Self-Test: Reading the Interface Between a Nanobody and a DUF2218 Domain Protein

The target is a DUF2218 domain-containing protein from Pseudomonadota.

Target sequence: MLSANLSLRADKSQAYFDSLCKHFARKVEVERVGNQASVAFLQGSCSMSVEDDLLMFVVHAGDSASLETVKTIITTHVVRFSAFDDGDMNWCAADSVVVGAQS

Starting nanobody, numbered straight along the chain: QVQLVESGGGLVQAGGSLRLSCAASGSISNINAMGWYRQAPGKQRELVAAIYSSGRTEYADSVKGRFTISRDNAKNTVYLQMNSLKPGDTAVYYCNLQLLGEFSATAYWGQGTQVTVSS

Co-folded model of the target and the binder:
């Protein structure tokens, strides 16, 4: 399972989170509890959360192509429903690194 | 409706270079990714290199530093420059195109081009 994350900061992050949840729920499965939500896509999933002005996304998929698809779906929707632009979308890979055993 | 035309494969000596290209035509909109996969006899198809709509590139560990993927957005064409080729690079190389829909993507595949690296 591969994953990546995206963190964005804006005064309107709560409103963006609410709008994204509402929009996704029209078309795909969304499970929301307060300021956290899980969104299911054909190619993978996304966990969204908001805390104060911090809007966070973690995406998961079974292979690299599926992961990129989910990242792009999230990116295009965030840009559509917020004041962020493509230059703000700085995804970080989370789980592709093998860490040697150690202290 | 989508056609992928691959070229550039062939036979080359170890240490040599090849350049693959793949042009996409037809009803092309919202390209999410273009890339190259390969499959050797008896093995699973594996990712070699991809270039995404963001501009980010990805490479299999086995080809990092030797292969370079690039794209001509105006021509919907992806290239794979393969340097320092090894016999282990011998495989059928497939072009892959992903078109993005609103909540998913659709994948298209080329017919494959043979790359054979002799020792």

Every structure and every verdict on binding below is computed, resting on how favorable a modelled interface looks, and none has been measured.

The starting nanobody is the first baseline. Its Tyr52, in CDR2, packs against Glu68 on a helix of the target. What happens with threonine in place of Tyr52?

Result: This edit is predicted to diminish binding, so the baseline stays. The model gives no reliable placement for the variant, and its new contacts are unknown. A likely reason is size: threonine is smaller and has no aromatic ring to lay against the helix.

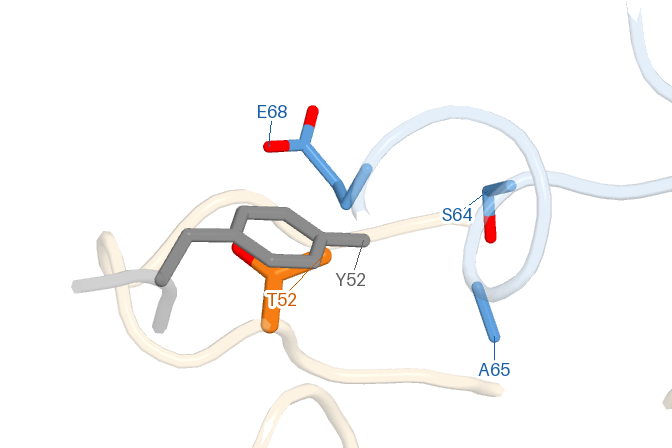
Threonine (orange) in place of Tyr52 (gray), with the target's Ser64, Ala65 and Glu68 in blue. Here and below, any dashes link polar atoms that lie close in one sampled model; a bond that most other predictions lack is treated as absent in the text.

At the same position, consider proline in place of Tyr52. The residue being replaced is again the tyrosine that packs on the target's Glu68. Does a compact, rigid residue serve here?

Result: The predicted effect is negative, and the baseline is unchanged. Again the modelled complex is too uncertain to read contacts from. Proline, like threonine, lacks the broad aromatic face of tyrosine, which probably matters here.

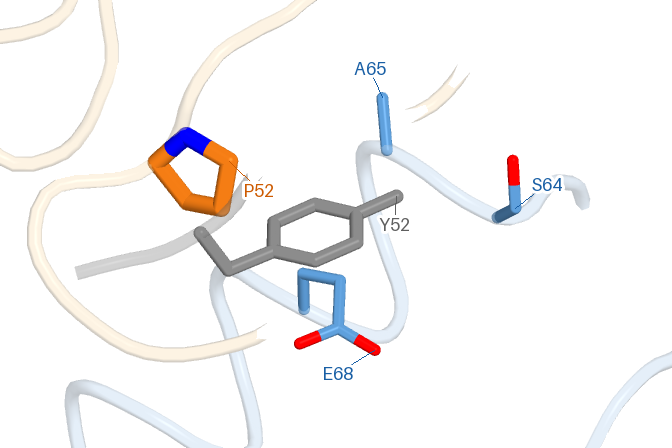
Proline in place of Tyr52, near the target's Ser64, Ala65 and Glu68.

Ala105 lies in CDR3. Its backbone hydrogen-bonds to Gln43 in a target loop, and its small side chain packs on the target's Thr69. What does isoleucine in place of Ala105 do?

Result: Predicted affinity decreases, and Ala105 is kept. No trustworthy pose emerges for the variant. Isoleucine is much bulkier than alanine and offers nothing polar to Gln43 or Thr69, so poor fit is a reasonable guess.

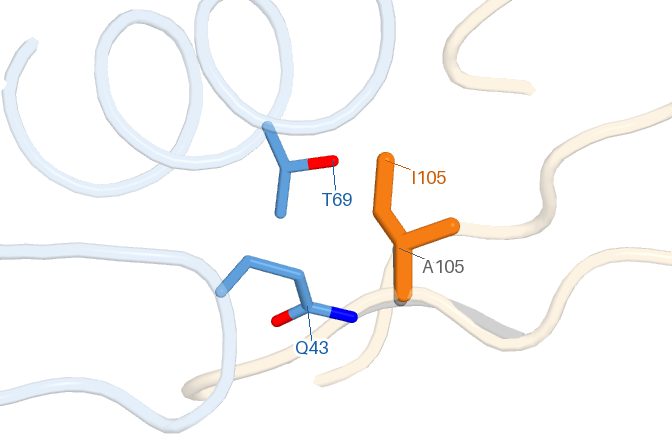
Isoleucine in place of Ala105, with the target's Gln43 and Thr69.

Now try serine in place of Ala105, with the same starting contacts: a backbone hydrogen bond to the target's Gln43 and packing on its Thr69. What changes when the side chain stays small but gains a hydroxyl?

Result: The edit is predicted to boost binding, and the variant becomes the baseline. The backbone bond and the packing remain, while the serine side chain adds hydrogen bonds to Gln43 and Thr69. A small polar group probably suits these two polar neighbors.

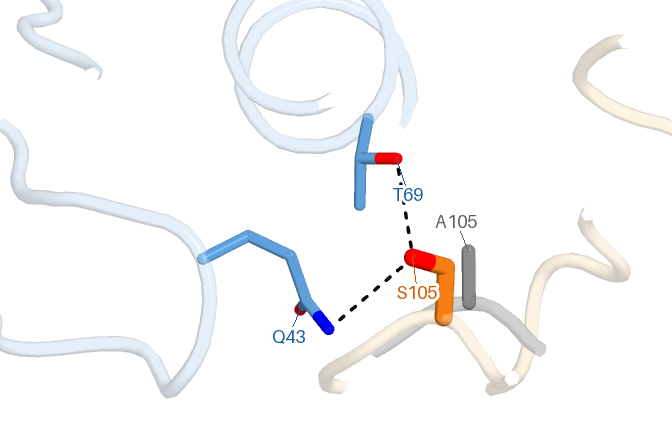
Serine in place of Ala105, with the target's Gln43 and Thr69.

Glu102, in CDR3, forms a salt bridge with the target's Arg80 and a hydrogen bond with its His23, both on helices. How does valine in place of Glu102 fare?

Result: Predicted affinity drops by a large margin, and the baseline holds. The variant has no dependable pose. Valine is uncharged and cannot form a salt bridge, so Arg80 has probably lost its partner.

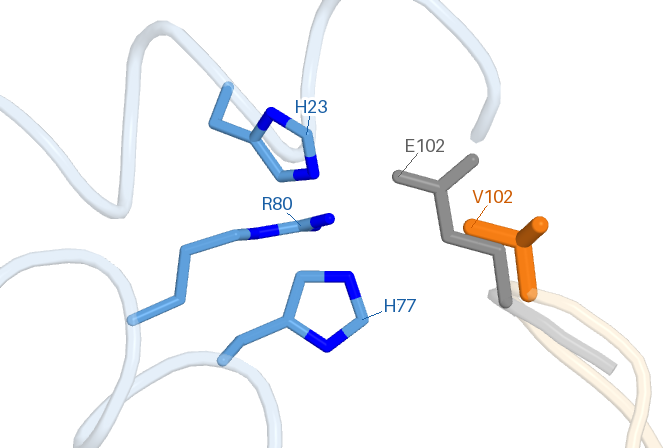
Valine in place of Glu102, with the target's His23, His77 and Arg80.

In the current baseline, Tyr52 packs on the target's Ser64 as well as Glu68. What is the effect of serine in place of Tyr52?

Result: The predicted effect is strongly negative, and tyrosine stays. How the serine would sit is unclear from the model. It is far smaller than tyrosine, and lost contact surface is the simplest inference.

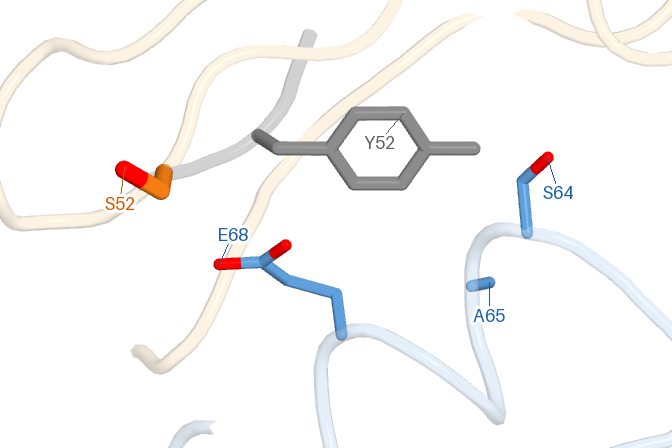
Serine in place of Tyr52, with the target's Ser64, Ala65 and Glu68.

Would a greasy side chain do better at that spot? This variant has valine in place of Tyr52, the residue packing on the target's Ser64 and Glu68.

Result: Binding is predicted to diminish greatly, leaving the baseline as it was. The pose is once more unreliable. Since valine is hydrophobic, greasiness alone does not seem to be enough; the size and aromatic ring of tyrosine may be what count.

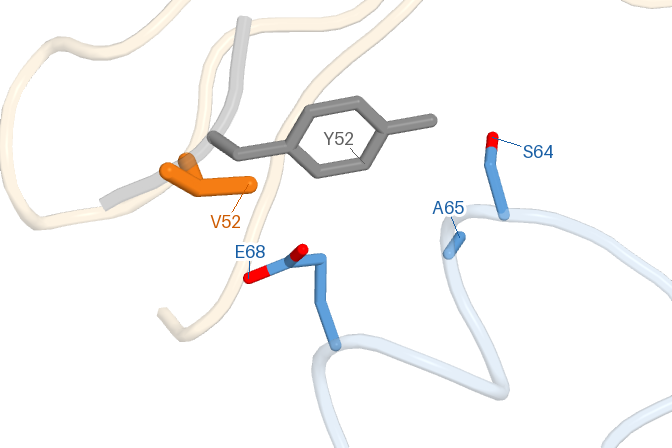
Valine in place of Tyr52, with the target's Ser64, Ala65 and Glu68.

Three edits come together next: tyrosine in place of Asn32, asparagine in place of Ser53, and tyrosine in place of Phe103. Asn32, in CDR1, hydrogen-bonds to the target's Thr69 and Thr72. Ser53, in CDR2, makes only slight contact with Thr72. Phe103, in CDR3, packs among the target's His23, Phe24, Lys27, Val28 and His77. What does the set do?

Result: Predicted affinity decreases sharply, and none of the three edits is carried forward. With no confident model of the complex, the blame cannot be divided among them. One possibility is that bulky tyrosine does not fit where Asn32 had bonded to the two threonines.

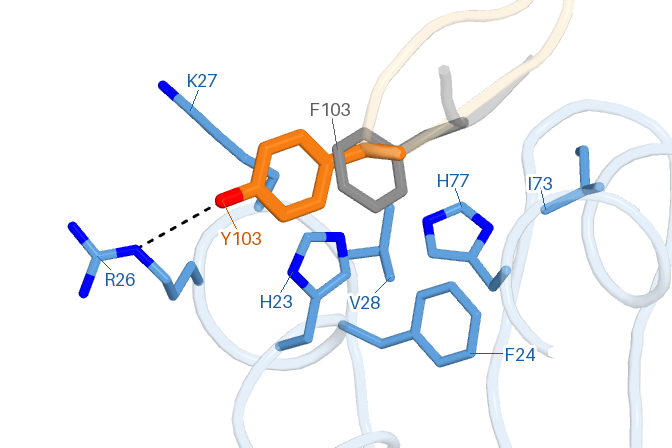
One edit of the three, tyrosine in place of Phe103, among target residues including His23, Phe24, Lys27, Val28 and His77.

Ser104, in CDR3, sits at the fringe of the contact, lightly touching the target's Leu42, Gln43, Thr69 and Ile73. What follows from asparagine in place of Ser104?

Result: Binding is predicted to stay about the same, and the baseline keeps its serine. Asparagine makes the same light contacts with the same four residues. The position probably contributes little, so swapping one polar residue for another hardly registers.

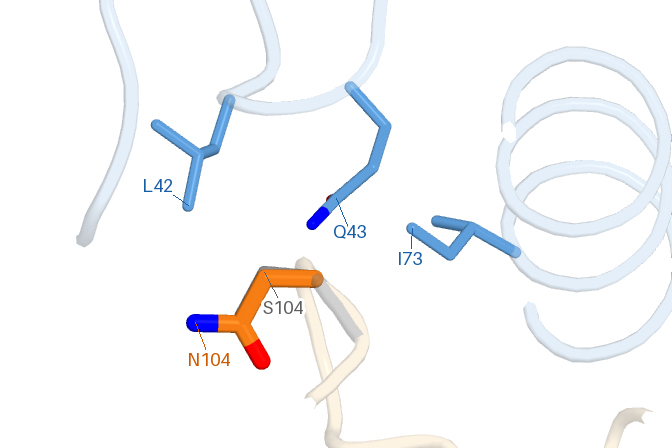
Asparagine in place of Ser104, with the target's Leu42, Gln43 and Ile73.

Another set of three: lysine in place of Asn32, histidine in place of Tyr52, and tyrosine in place of Glu102. The old residues hydrogen-bond to the target's Thr69 and Thr72, pack on its Ser64 and Glu68, and engage its His23 and Arg80, respectively. Can the interface absorb all three?

Result: The predicted effect is negative and large, so the baseline remains. The variant's contacts cannot be read with confidence, nor can the edits be separated. Losing the negative charge that faces Arg80 is one plausible contributor.

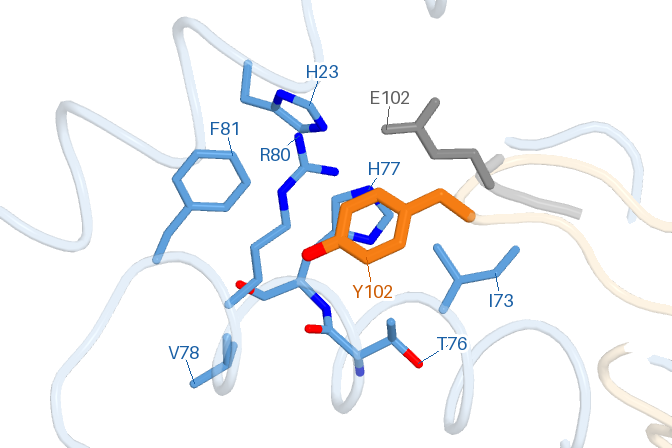
Tyrosine in place of Glu102, laid onto the earlier design's pose, near target residues including His23, His77 and Arg80.

Glu58, in CDR2, hydrogen-bonds to Ser64 on a target helix. Glutamine in place of Glu58 keeps nearly the same size but removes the charge. Does that matter?

Result: Yes, by this prediction: affinity falls heavily, and Glu58 is retained. The pose is not reliable. Glutamine can also hydrogen-bond, so the listed contact does not explain the size of the loss; the negative charge may be important in some way the contacts do not show.

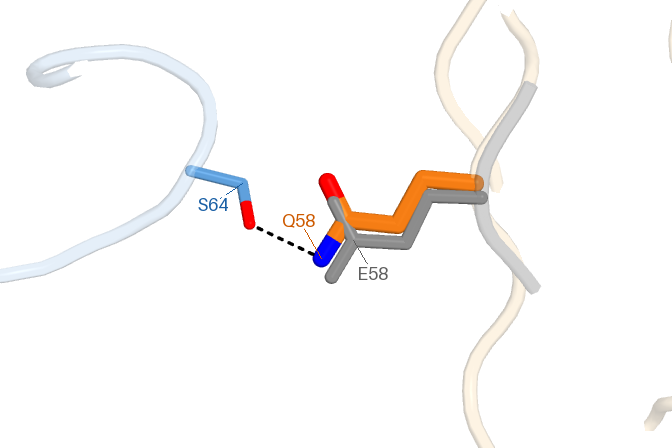
Glutamine in place of Glu58, with the target's Ser64.

What about arginine in place of Asn32, as a single edit? The asparagine hydrogen-bonds to the target's Thr69 and Thr72.

Result: The variant is predicted to bind far less well, and the baseline is not replaced. Its placement is uncertain. Arginine is much longer than asparagine and carries a positive charge, and either feature could be hard to accommodate here.

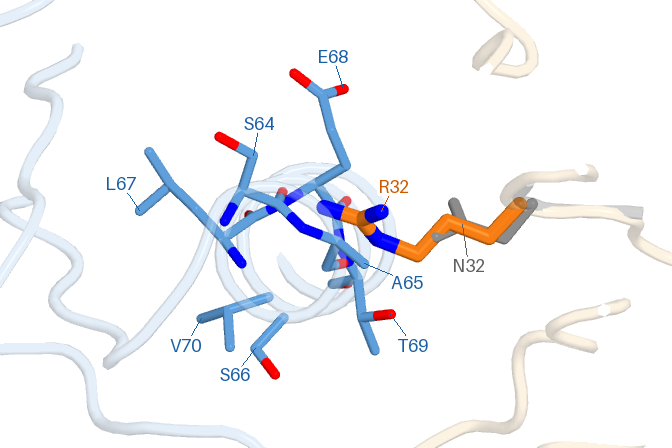
Arginine in place of Asn32, laid onto the earlier design's pose, near target residues including Ala65, Glu68 and Thr69.

Three CDR3 edits arrive at once: phenylalanine in place of Gln98, asparagine in place of Glu102, and proline in place of Ser104. Gln98 lightly touches the target's Ala65 and Thr69, Glu102 engages His23 and Arg80, and Ser104 brushes Leu42, Gln43, Thr69 and Ile73. What is the combined effect?

Result: It is predicted to diminish binding severely, and the baseline stands. No usable pose is available, and the three edits cannot be told apart. Asparagine has no charge to offer Arg80, which may be part of the loss.

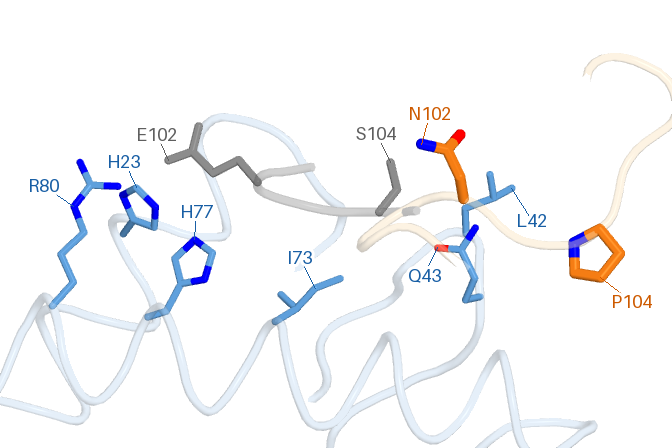
Asparagine in place of Glu102 and proline in place of Ser104, laid onto the earlier design's pose, near target residues including His23, Gln43 and Arg80.

Phe103 packs among the target's His23, Phe24, Lys27, Val28 and His77. What if a larger aromatic, tryptophan in place of Phe103, takes its place?

Result: Predicted affinity decreases, and phenylalanine is kept. The tryptophan packs on the same five residues, and the binder's Ser104 gains packing on Leu42, but Glu102 loses its hydrogen bond to His23. The larger ring may disturb its surroundings, though the contacts give only a partial explanation.

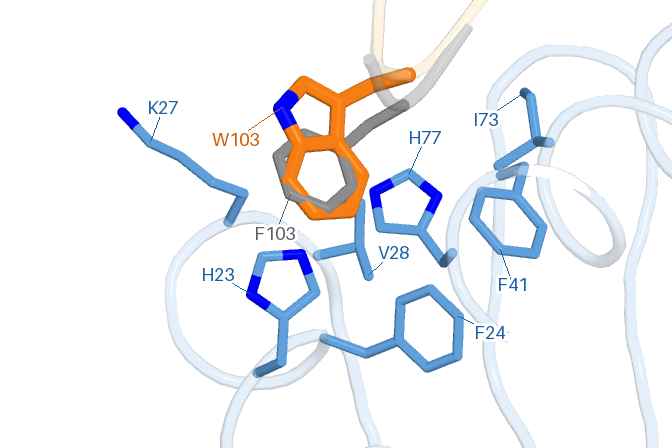
Tryptophan in place of Phe103, with target residues including His23, Phe24, Lys27, Val28 and His77.

The next variant combines leucine in place of Asn32, leucine in place of Ala33, and tyrosine in place of Phe103. Asn32 hydrogen-bonds to the target's Thr69 and Thr72, its CDR1 neighbor Ala33 has no steady contact with the target, and Phe103 packs among the five residues around His23. What do they do together?

Result: The predicted effect is positive and large, and all three edits enter the baseline. Leu32 packs on Glu68, Thr69 and Thr72, and Leu33 on Ala65. Tyr103 hydrogen-bonds to His23 and keeps most of the packing, though not that on His77, while Glu102 loses its bond to His23. Added hydrophobic contact probably helps, but no single edit can be credited.

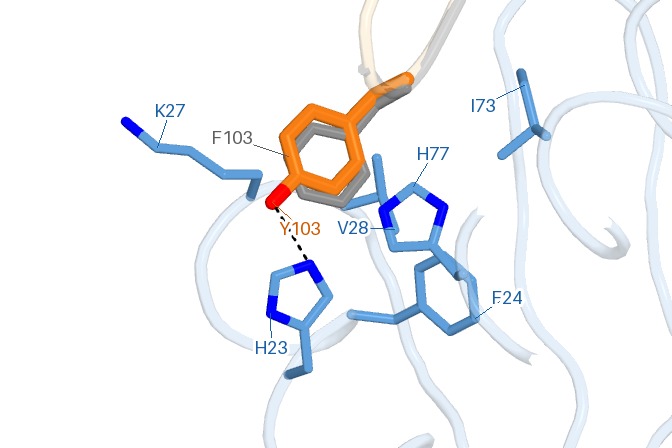
Tyrosine in place of Phe103, with target residues including His23, Phe24, Lys27, Val28 and His77.

In this baseline, Glu102 retains its salt bridge with the target's Arg80. Could tryptophan in place of Glu102 make up for that with a wide aromatic surface?

Result: Binding is predicted to weaken, and the glutamate remains. Tryptophan does gain contacts, a hydrogen bond to His23 and packing on His23, Thr76, His77, Arg80 and Phe81. Those seem not to repay the lost charge pairing.

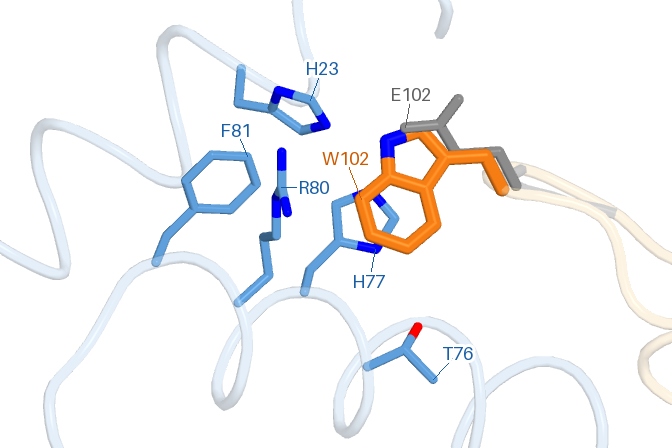
Tryptophan in place of Glu102, with the target's His23, Thr76, His77, Arg80 and Phe81.

Leu100, in CDR3, packs on the target's Thr72. What does methionine in place of Leu100, another hydrophobic residue but a more flexible one, bring?

Result: Predicted affinity increases, and the variant is the new baseline. Met100 packs on both Thr69 and Thr72. Elsewhere, Tyr103 regains packing on His77, while Leu32 no longer packs on Thr72. Methionine's flexible, unbranched chain may adapt better to this surface.

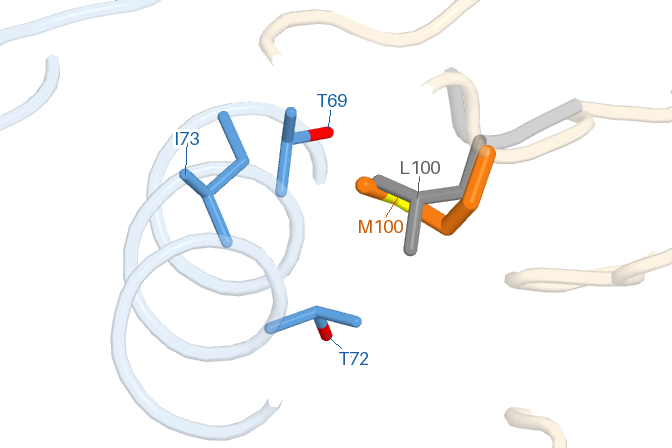
Methionine in place of Leu100, with the target's Thr69, Thr72 and Ile73.

Leu32 now packs on the target's Glu68 and Thr69. Is arginine in place of Leu32 an improvement, given that Glu68 is negatively charged?

Result: The predicted effect is strongly negative, and Leu32 stays. The variant cannot be placed with confidence. The nearby Glu68 might have been expected to welcome arginine, so the contacts do not explain the loss; a long, charged chain may simply fit poorly.

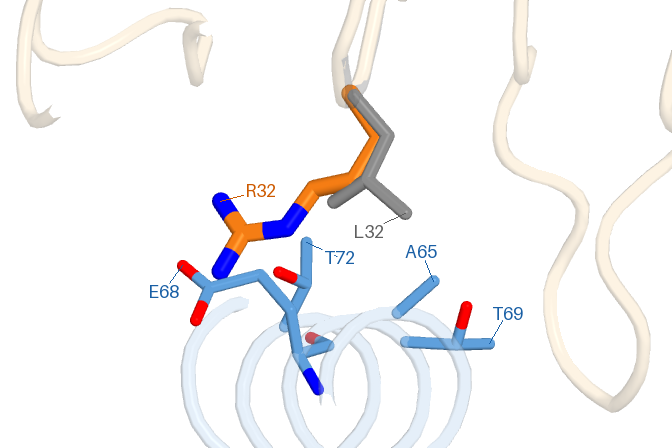
Arginine in place of Leu32, laid onto the earlier design's pose, with the target's Ala65, Glu68, Thr69 and Thr72.

The best design overall is therefore the baseline with Leu32, Leu33, Met100, Tyr103 and Ser105, and it is predicted to bind far better than the starting nanobody.

Final nanobody: QVQLVESGGGLVQAGGSLRLSCAASGSISNILLMGWYRQAPGKQRELVAAIYSSGRTEYADSVKGRFTISRDNAKNTVYLQMNSLKPGDTAVYYCNLQLMGEYSSTAYWGQGTQVTVSS

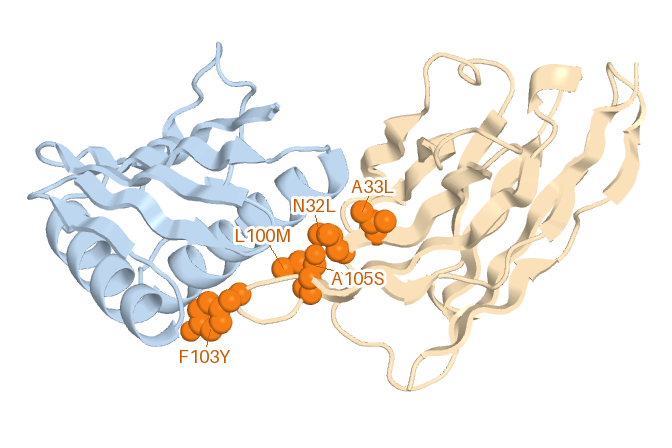
The whole final complex, with the target in pale blue, the binder in pale orange, and the side chains that differ from the start as orange spheres.

What does this target want from a binder? The predictions favor a mostly helical contact surface met by a few distinct kinds of side chain. At position 52, keep tyrosine against Glu68: threonine, proline, serine and valine all do worse. At 102, keep glutamate for Arg80, since valine and tryptophan each cost predicted affinity, as do the sets containing tyrosine or asparagine. At 58, keep glutamate near Ser64; even glutamine is predicted to be costly. Arg56 pairs with Glu68 in the final model but is never varied, so its importance is untested.

At 105, a small polar serine suits Gln43 and Thr69, while bulky isoleucine does not. At 100, flexible methionine is favored over leucine beside Thr69 and Thr72. At 103, an aromatic residue belongs near His23, Phe24, Lys27 and Val28; tryptophan does worse than phenylalanine, and tyrosine appears in both a failing set and a successful one, so its own effect stays open. Leucines at 32 and 33 belong to that successful set, and their separate shares are unknown. Arginine at 32 is best avoided, having been unfavorable in place of both asparagine and leucine. Position 104 tolerates asparagine and seems to offer little to gain.